The target is an ABM domain-containing protein from Aspergillus.

Target sequence: MAEIHLIATLRPAPGKAAEVHPSHFLPRFALRRSLFTDLQLRQILCETAENVEQLEPSCLTFLLTECRRPDDTIEFKVIERWASQEALEQHQHKSWLRTMYTAFDERDLLAGPEEIEMLKVISGFTTR

Starting minibinder sequence: SREERERKARAKELREAMHAYKLILWRLMREHVETGDPAVAEKIEYYTGLYRGAGRALKEVRQ

Co-folded model of the target and the binder:
């Protein structure tokens, strides 16, 4: 079978400053945590990219990128190419990937579900 | 407490269900991009509903 091409989109949860009630005890503490959601997501995704590079030779491309939207929010786009469906499925079963998703959930890092676009290559090349 | 242990067990079950639905969805999405089969698109809609429902249930458990 042919290689698998996909793009994953991850959107950081909105800053919690808009949802946080005023607190007389630790307002700075609460605000700082809310403002760092995109940094936490970025850090975890960077760690995942490093794991893929070092541990999964059947991943042919794994590019963590970011896109700034017109409303000034950040989206992360992961551009992926896998040697086979089997390689992608082995990736999906890695324990450190499951840990990544648990962290997204427990820390409430995503504004919505991860979006996946499977791509059919029509024309072009990757590396010469 | 017993209530806290039950909450954690349910959260784990929901995460495992979401993982399983995601595996199914990624296969279906690959098949759909290659074939364009409307029967596959219907399965994608079905499992997307299951995945999102489990996600909503998981958020309620974490309260």
């Amino acid at each position: 079978m042919a290689e698998i091409h996909l793009i994953a989109t991850l959107r950081p949860a909105p800053g919690k400053a808009a949802e946080v009630h005023p607190s007389h005890f630790l307002p700075r503490f609460a605000l700082r945590r809310s403002l760092f959601t995109d940094l936490q997501l970025r850090q975890i995704l960077c760690e995942t990219a490093e794991n893929v590079e070092q541990l999964e030779p059947s991943c042919l491309t794994f590019l963590l990128t970011e896109c700034r939207r017109p409303d000034d929010t950040i989206e992360f786009k992961v551009i992926e190419r896998w040697a086979s469906q089997e390689a992608l499925e082995q990736h999906q079963h890695k324990s450190w990937l499951r840990t990544m998703y648990t962290a997204f959930d427990e820390r409430d890092l995503l504004a919505g579900p991860e979006e996946i676009e499977m791509l059919k290559v029509i024309s072009g090349f990757t590396t010469r | 407490s017993r209530e806290e242990r039950e909450r954690k067990a349910r959260a784990k079950e929901l995460r495992e269900a979401m993982h399983a639905y995601k595996l199914i969805l990624w296969r279906l999405m690959r098949e759909h991009v290659e074939t364009g089969d409307p029967a596959v698109a219907e399965k994608i809609e079905y499992y997307t509903g299951l995945y999102r429902g489990a996600g909503r249930a998981l958020k309620e458990v974490r309260q």

All structures and outcomes here are computed predictions, and none was measured experimentally.

## Candidate 1: R27T and M29I

In the binder's first helix, R27 formed a salt bridge with target E89, and M29 lay against target I116 and M118. Given R27T and M29I, the model expected greatly diminished binding, so the starting design remained the baseline. No reliable bound arrangement emerged. Lost charge pairing or β-branched side chains in a helix could have been responsible.

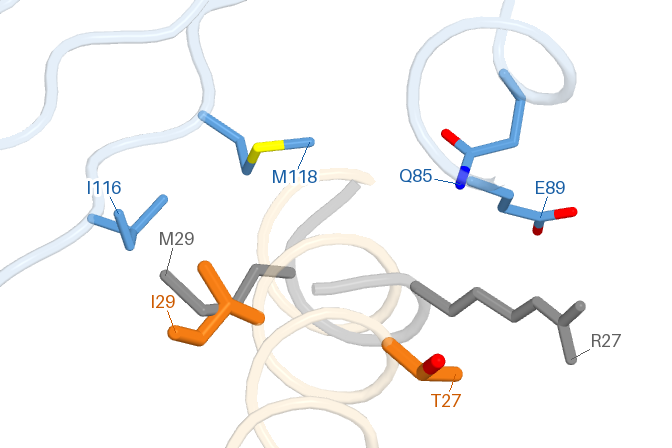
R27T and M29I near target E89, I116 and M118, with old side chains gray, new ones orange and target residues blue. These views use one predicted model apiece and draw its polar contacts as dashes; only those that persist from model to model count as bonds in the text.

## Candidate 2: W26F

W26, in the first helix, rested on target L88, Q92, I116 and M118. Against the baseline, W26F was predicted to bind more strongly, and it was carried forward. Phenylalanine kept all but M118, while binder H19 gained packing with target Q92, and binder L23 and R27 with target E89. The smaller ring may have let the helix settle more closely.

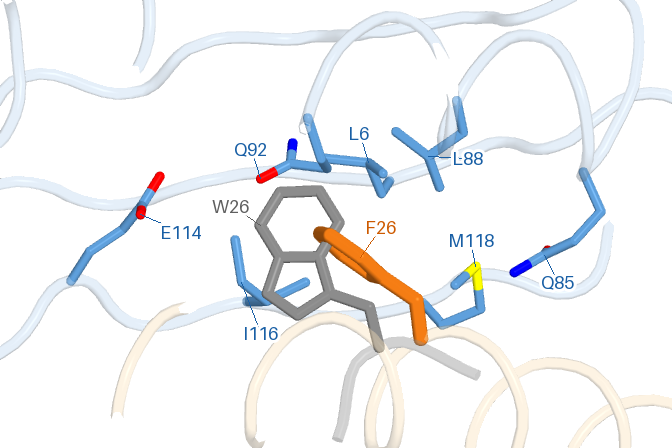
W26F with target L88, Q92, I116 and M118.

## Candidate 3: V33W and L58H

First-helix V33 touched target M118 and K120, and second-helix L58 touched target D105. Together, V33W and L58H were highly unfavorable for predicted binding and were dropped. Histidine hydrogen-bonded to D105, but tryptophan kept only K120, and binder R62 lost its hydrogen bond to the D105 backbone. Either ring might have disturbed the fit.

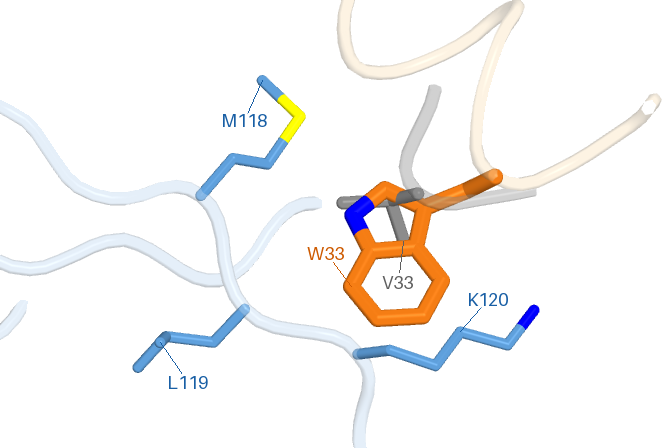
V33W beside target M118, L119 and K120.

## Candidate 4: R15M

R15, in the first helix, hydrogen-bonded to target T102 and paired with the charge of target D105. With R15M, the model expected diminished binding, and the baseline stood. Methionine packed against target Y101 and D105, while binder H19 lost its hydrogen bond to target R98. A nonpolar chain may have been a poor match for this polar patch.

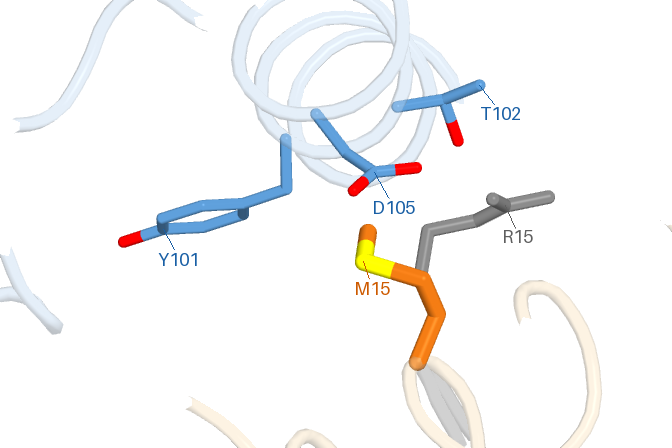
R15M near target Y101, T102 and D105.

## Candidate 5: M29R

Binder M29 now leaned on target M118. Relative to the baseline, M29R gave weaker predicted binding and was set aside. Arginine still reached M118, so the contacts offered little explanation, although placing a charge against a nonpolar surface could have been costly.

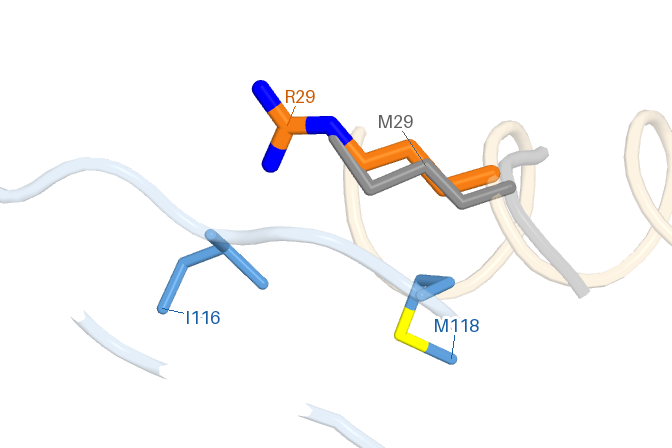
M29R with target I116 and M118.

## Candidate 6: R15F

R15F put an aromatic ring where arginine had engaged target T102 and D105. The mutation was unfavorable for predicted binding and was not kept. The ring lay against target R98, Y101 and T102, but binder Y51, K59 and R62 lost contacts with target P113, L110 and D105, respectively. Its bulk may have unsettled the second helix.

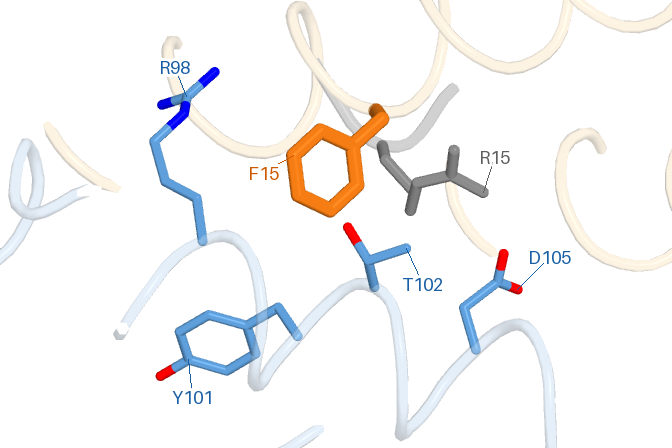
R15F among target R98, Y101, T102 and D105.

## Candidate 7: R15P

R15P replaced the same partner of target T102 and D105. Given this mutation, the model expected sharply diminished binding, leaving the baseline unchanged. Proline made no lasting contact, and binder H19 and R62 lost hydrogen bonds to the target. Lacking a backbone amide hydrogen, proline probably also disrupted the helix.

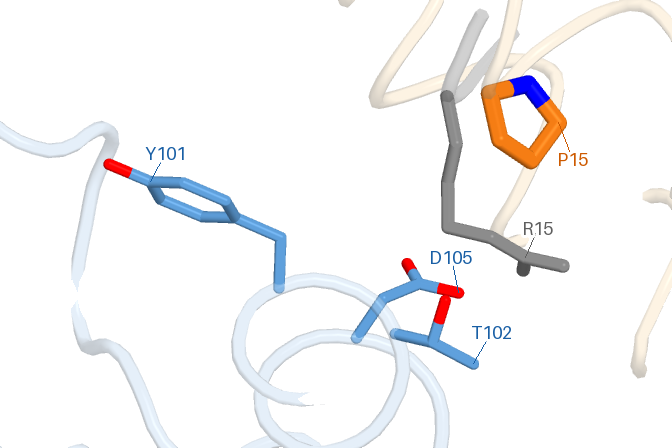
R15P near target Y101, T102 and D105.

## Candidate 8: R15S and V33E

Binder R15 engaged target T102 and D105, while V33 met target M118 and K120. Compared with the baseline, R15S with V33E was roughly equivalent in predicted binding and did not replace it. Serine only grazed D105, and glutamate lay against K120. Either a small polar residue was tolerable at position 15, or glutamate near the lysine offset a loss; the R15 salt bridge was evidently not indispensable.

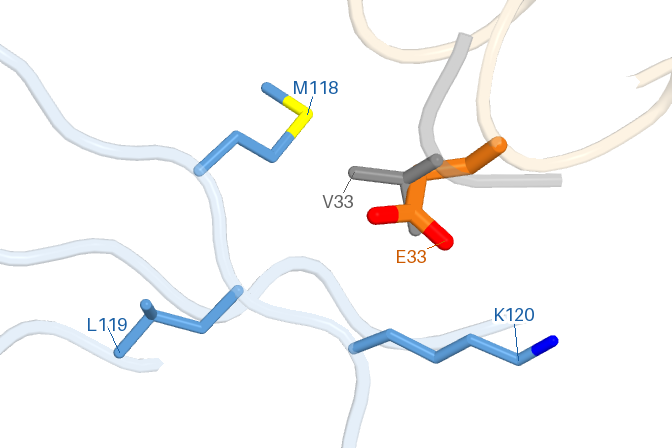
V33E beside target M118, L119 and K120.

## Candidate 9: K22W and L58Y

First-helix K22 hydrogen-bonded to target Y101 and formed a salt bridge with target E114; binder L58 rested on target D105. K22W with L58Y was very unfavorable for predicted binding and was discarded. The model could not place the binder with confidence. Losing the lysine's polar contacts or crowding by either ring might explain this.

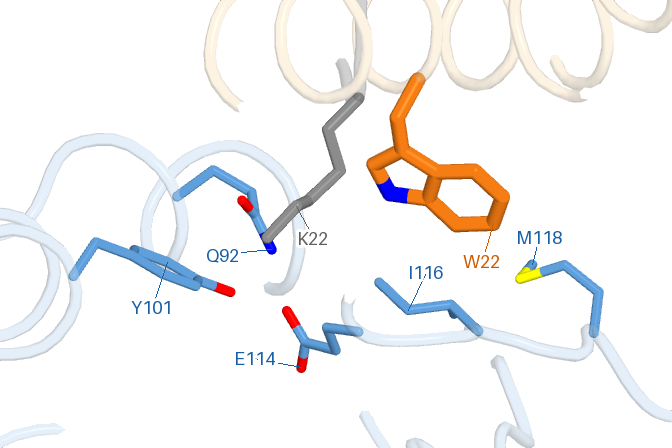
K22W with target Q92, Y101 and E114.

## Candidate 10: K22N and R27Q

Binder K22 and R27 formed salt bridges with target E114 and E89, respectively. For K22N with R27Q, the model expected much poorer binding, and the baseline stayed. Asparagine only brushed target Q92 and Y101, and glutamine scarcely reached E89. These shorter, neutral amides probably could not substitute for long, positive side chains, though their separate effects were unresolved.

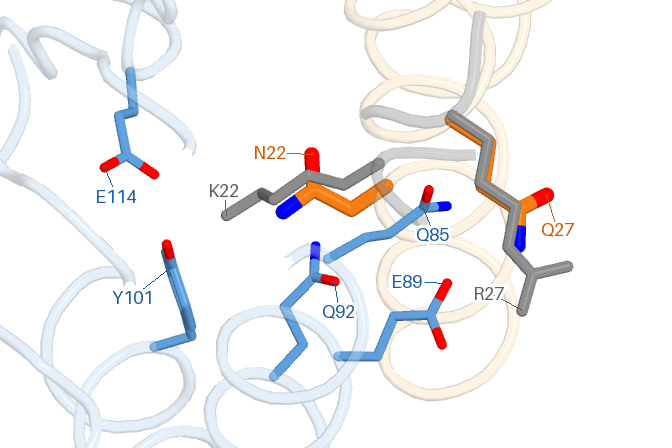
K22N and R27Q near target E89, Q92, Y101 and E114.

## Candidate 11: R30I and R62M

First-helix R30 touched target I4, while second-helix R62 formed salt bridges with target D105 and D108. Measured against the baseline in the model, R30I with R62M had stronger predicted binding and became the new baseline. Isoleucine packed against target I4, Q85 and M118, and binder F26 also reached M118. Methionine gave up the salt bridges and touched target E106. Better nonpolar packing plausibly outweighed that loss, but neither mutation was tested alone.

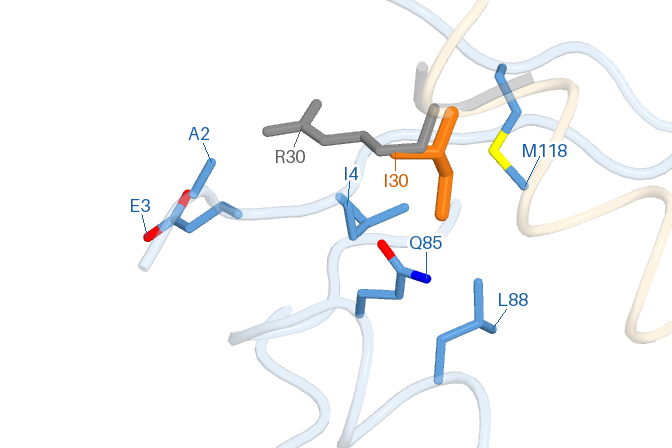
R30I with target I4, Q85, L88 and M118.

## Candidate 12: R15A and V33Y

Binder R15 now paired with target D105 and E106, and V33 lay along target M118, L119 and K120. R15A with V33Y was unfavorable for predicted binding and was left behind. Tyrosine kept valine's partners and hydrogen-bonded to the M118 backbone, whereas alanine hardly touched D105. Binder H19 also lost target H93. The added hydrogen bond apparently did not compensate, though either mutation could have been at fault.

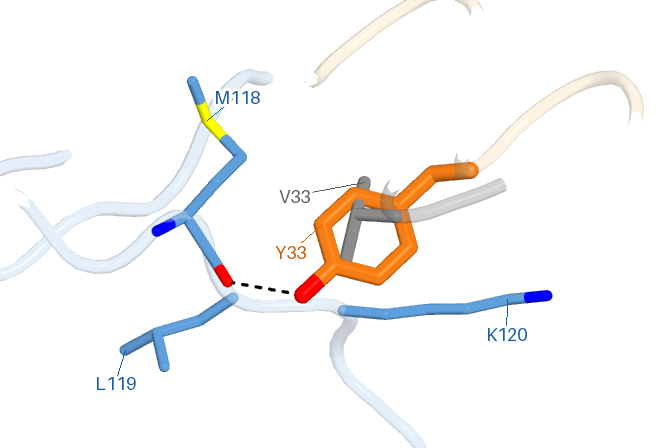
V33Y beside target M118, L119 and K120.

## Candidate 13: E45K and M62R

In the second helix, E45 had no persistent target contact, and M62 touched target E106. Given E45K and M62R, the model expected improved binding, and both were carried forward. Arginine restored the salt bridges to target D105 and D108 and the hydrogen bond to the D105 backbone, while K45 made no lasting contact. Renewed charge pairing was the likelier reason, but an indirect effect of E45K could not be excluded.

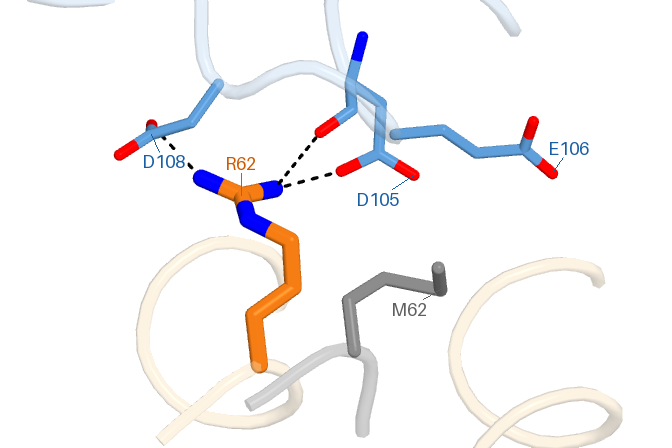
M62R with target D105, E106 and D108.

## Candidate 14: K22F and L58I

Binder K22 engaged target Y101 and E114, and L58 lay against target D105. Beside the baseline, K22F with L58I was far weaker in predicted binding and was dropped. Phenylalanine packed on target Y101 and I116 without the lysine's polar bonds, and isoleucine only skimmed D105. Either loss could have mattered.

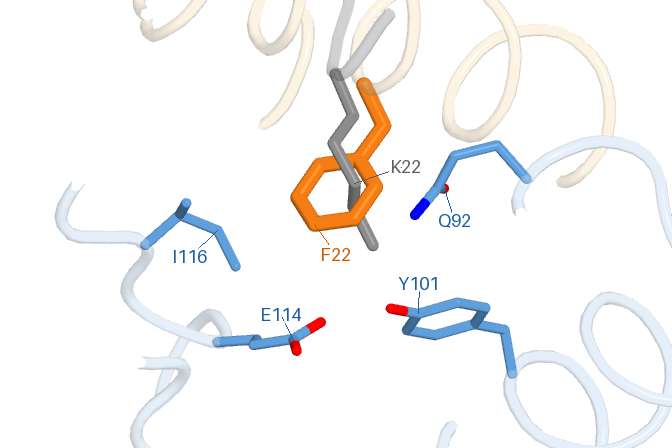
K22F among target Q92, Y101, E114 and I116.

## Candidate 15: E16L and K22L

In the first helix, E16 formed a salt bridge with target R98, as K22 did with target E114. The combination of E16L and K22L was strongly unfavorable for predicted binding and was not retained. L16 made no stable contact, and L22 only grazed target Q92 and Y101. The leucines presumably sacrificed charge pairing without finding useful packing.

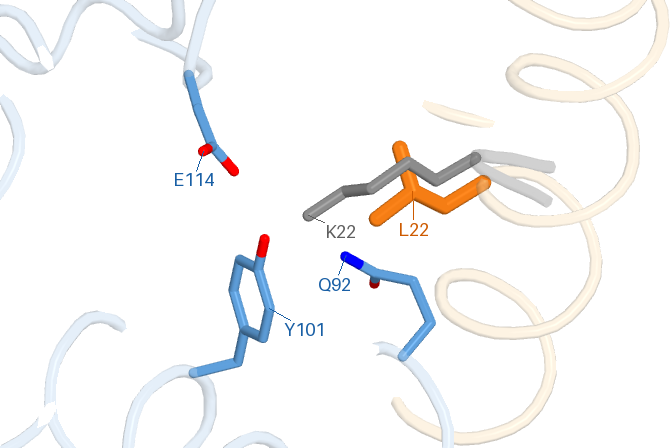
K22L near target Q92, Y101 and E114.

## Candidate 16: M18D and K59F

First-helix M18 rested on target P113. Second-helix K59 paired with target D108 and hydrogen-bonded to the backbone of target L110. With M18D and K59F, the model expected greatly reduced binding, so the baseline held. Neither new residue kept a contact, the binder shifted, and its Y51 lost target P113 and E114. The original pair may have helped hold the binder against this loop.

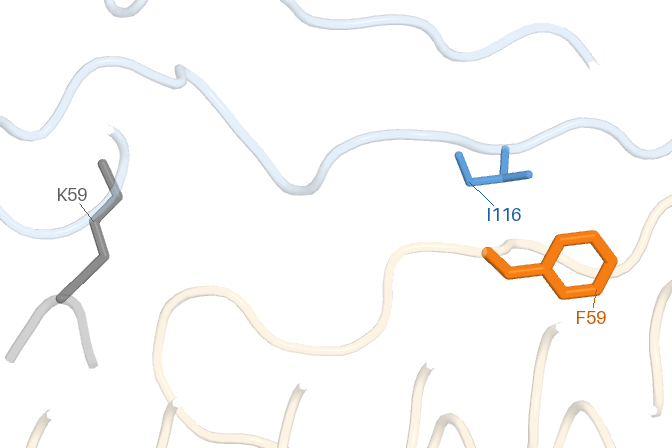
K59F with target I116, the old binder overlaid on the new pose.

## Candidate 17: R15Q and E34D

Binder R15 engaged target T102 and D105, while first-helix E34 only brushed target K120. Versus the baseline, R15Q with E34D gave weaker predicted binding and was set aside. Glutamine made only glancing contact with T102 and D105, and aspartate had no regular partner. Those losses may have contributed, though serine at position 15 had been tolerated alongside V33E.

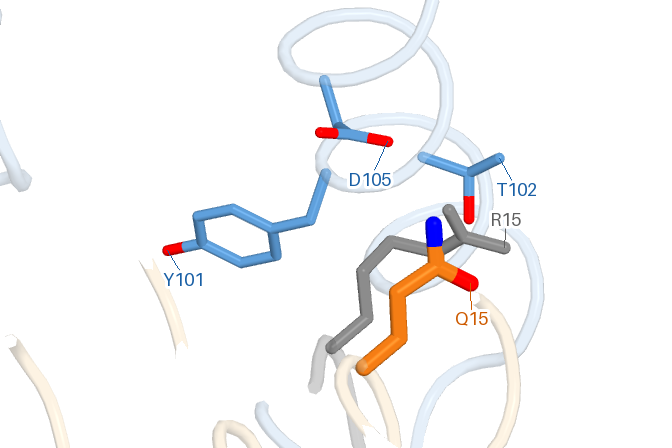
R15Q near target Y101, T102 and D105.

## The final design

Candidate 13 was the best overall, with far stronger predicted binding than the start and a confidently modelled interface. It carried W26F, R30I and E45K, with position 62 back at arginine.

Final sequence: SREERERKARAKELREAMHAYKLILFRLMIEHVETGDPAVAEKIKYYTGLYRGAGRALKEVRQ

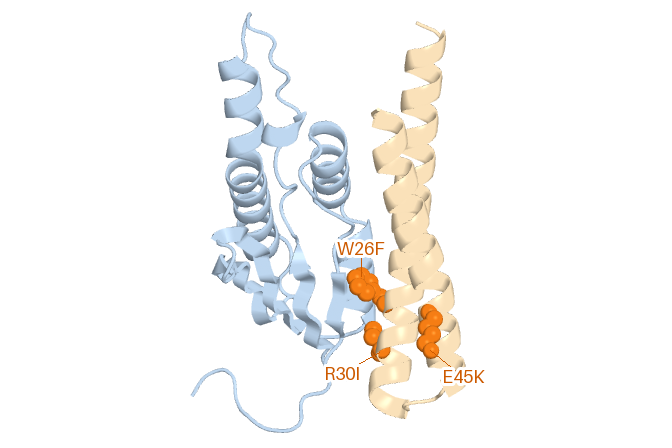
The final complex, with the target pale blue, the binder pale orange and side chains that differ from the start as orange spheres.

## What this target wants

The predictions favored a compact nonpolar cluster, binder F26, M29, I30 and V33, over target I4, L88, I116 and M118. Phenylalanine in place of tryptophan at 26 was the only improvement traced to a single mutation.

Around that cluster, they favored complementary charges: binder K22 with target E114, R27 with E89, E16 with R98, R15 with D105, K59 with D108, and R62 with D105 and D108. Binder M18 and Y51 covered target P113, and L58 rested on target D105.

The predictions argued against proline, methionine or phenylalanine at binder position 15, and arginine at 29. Every candidate that replaced K22, R27 or L58 fared much worse, and those with aromatic rings at 33 also lost ground. Each carried another mutation, however, so these preferences remained less certain.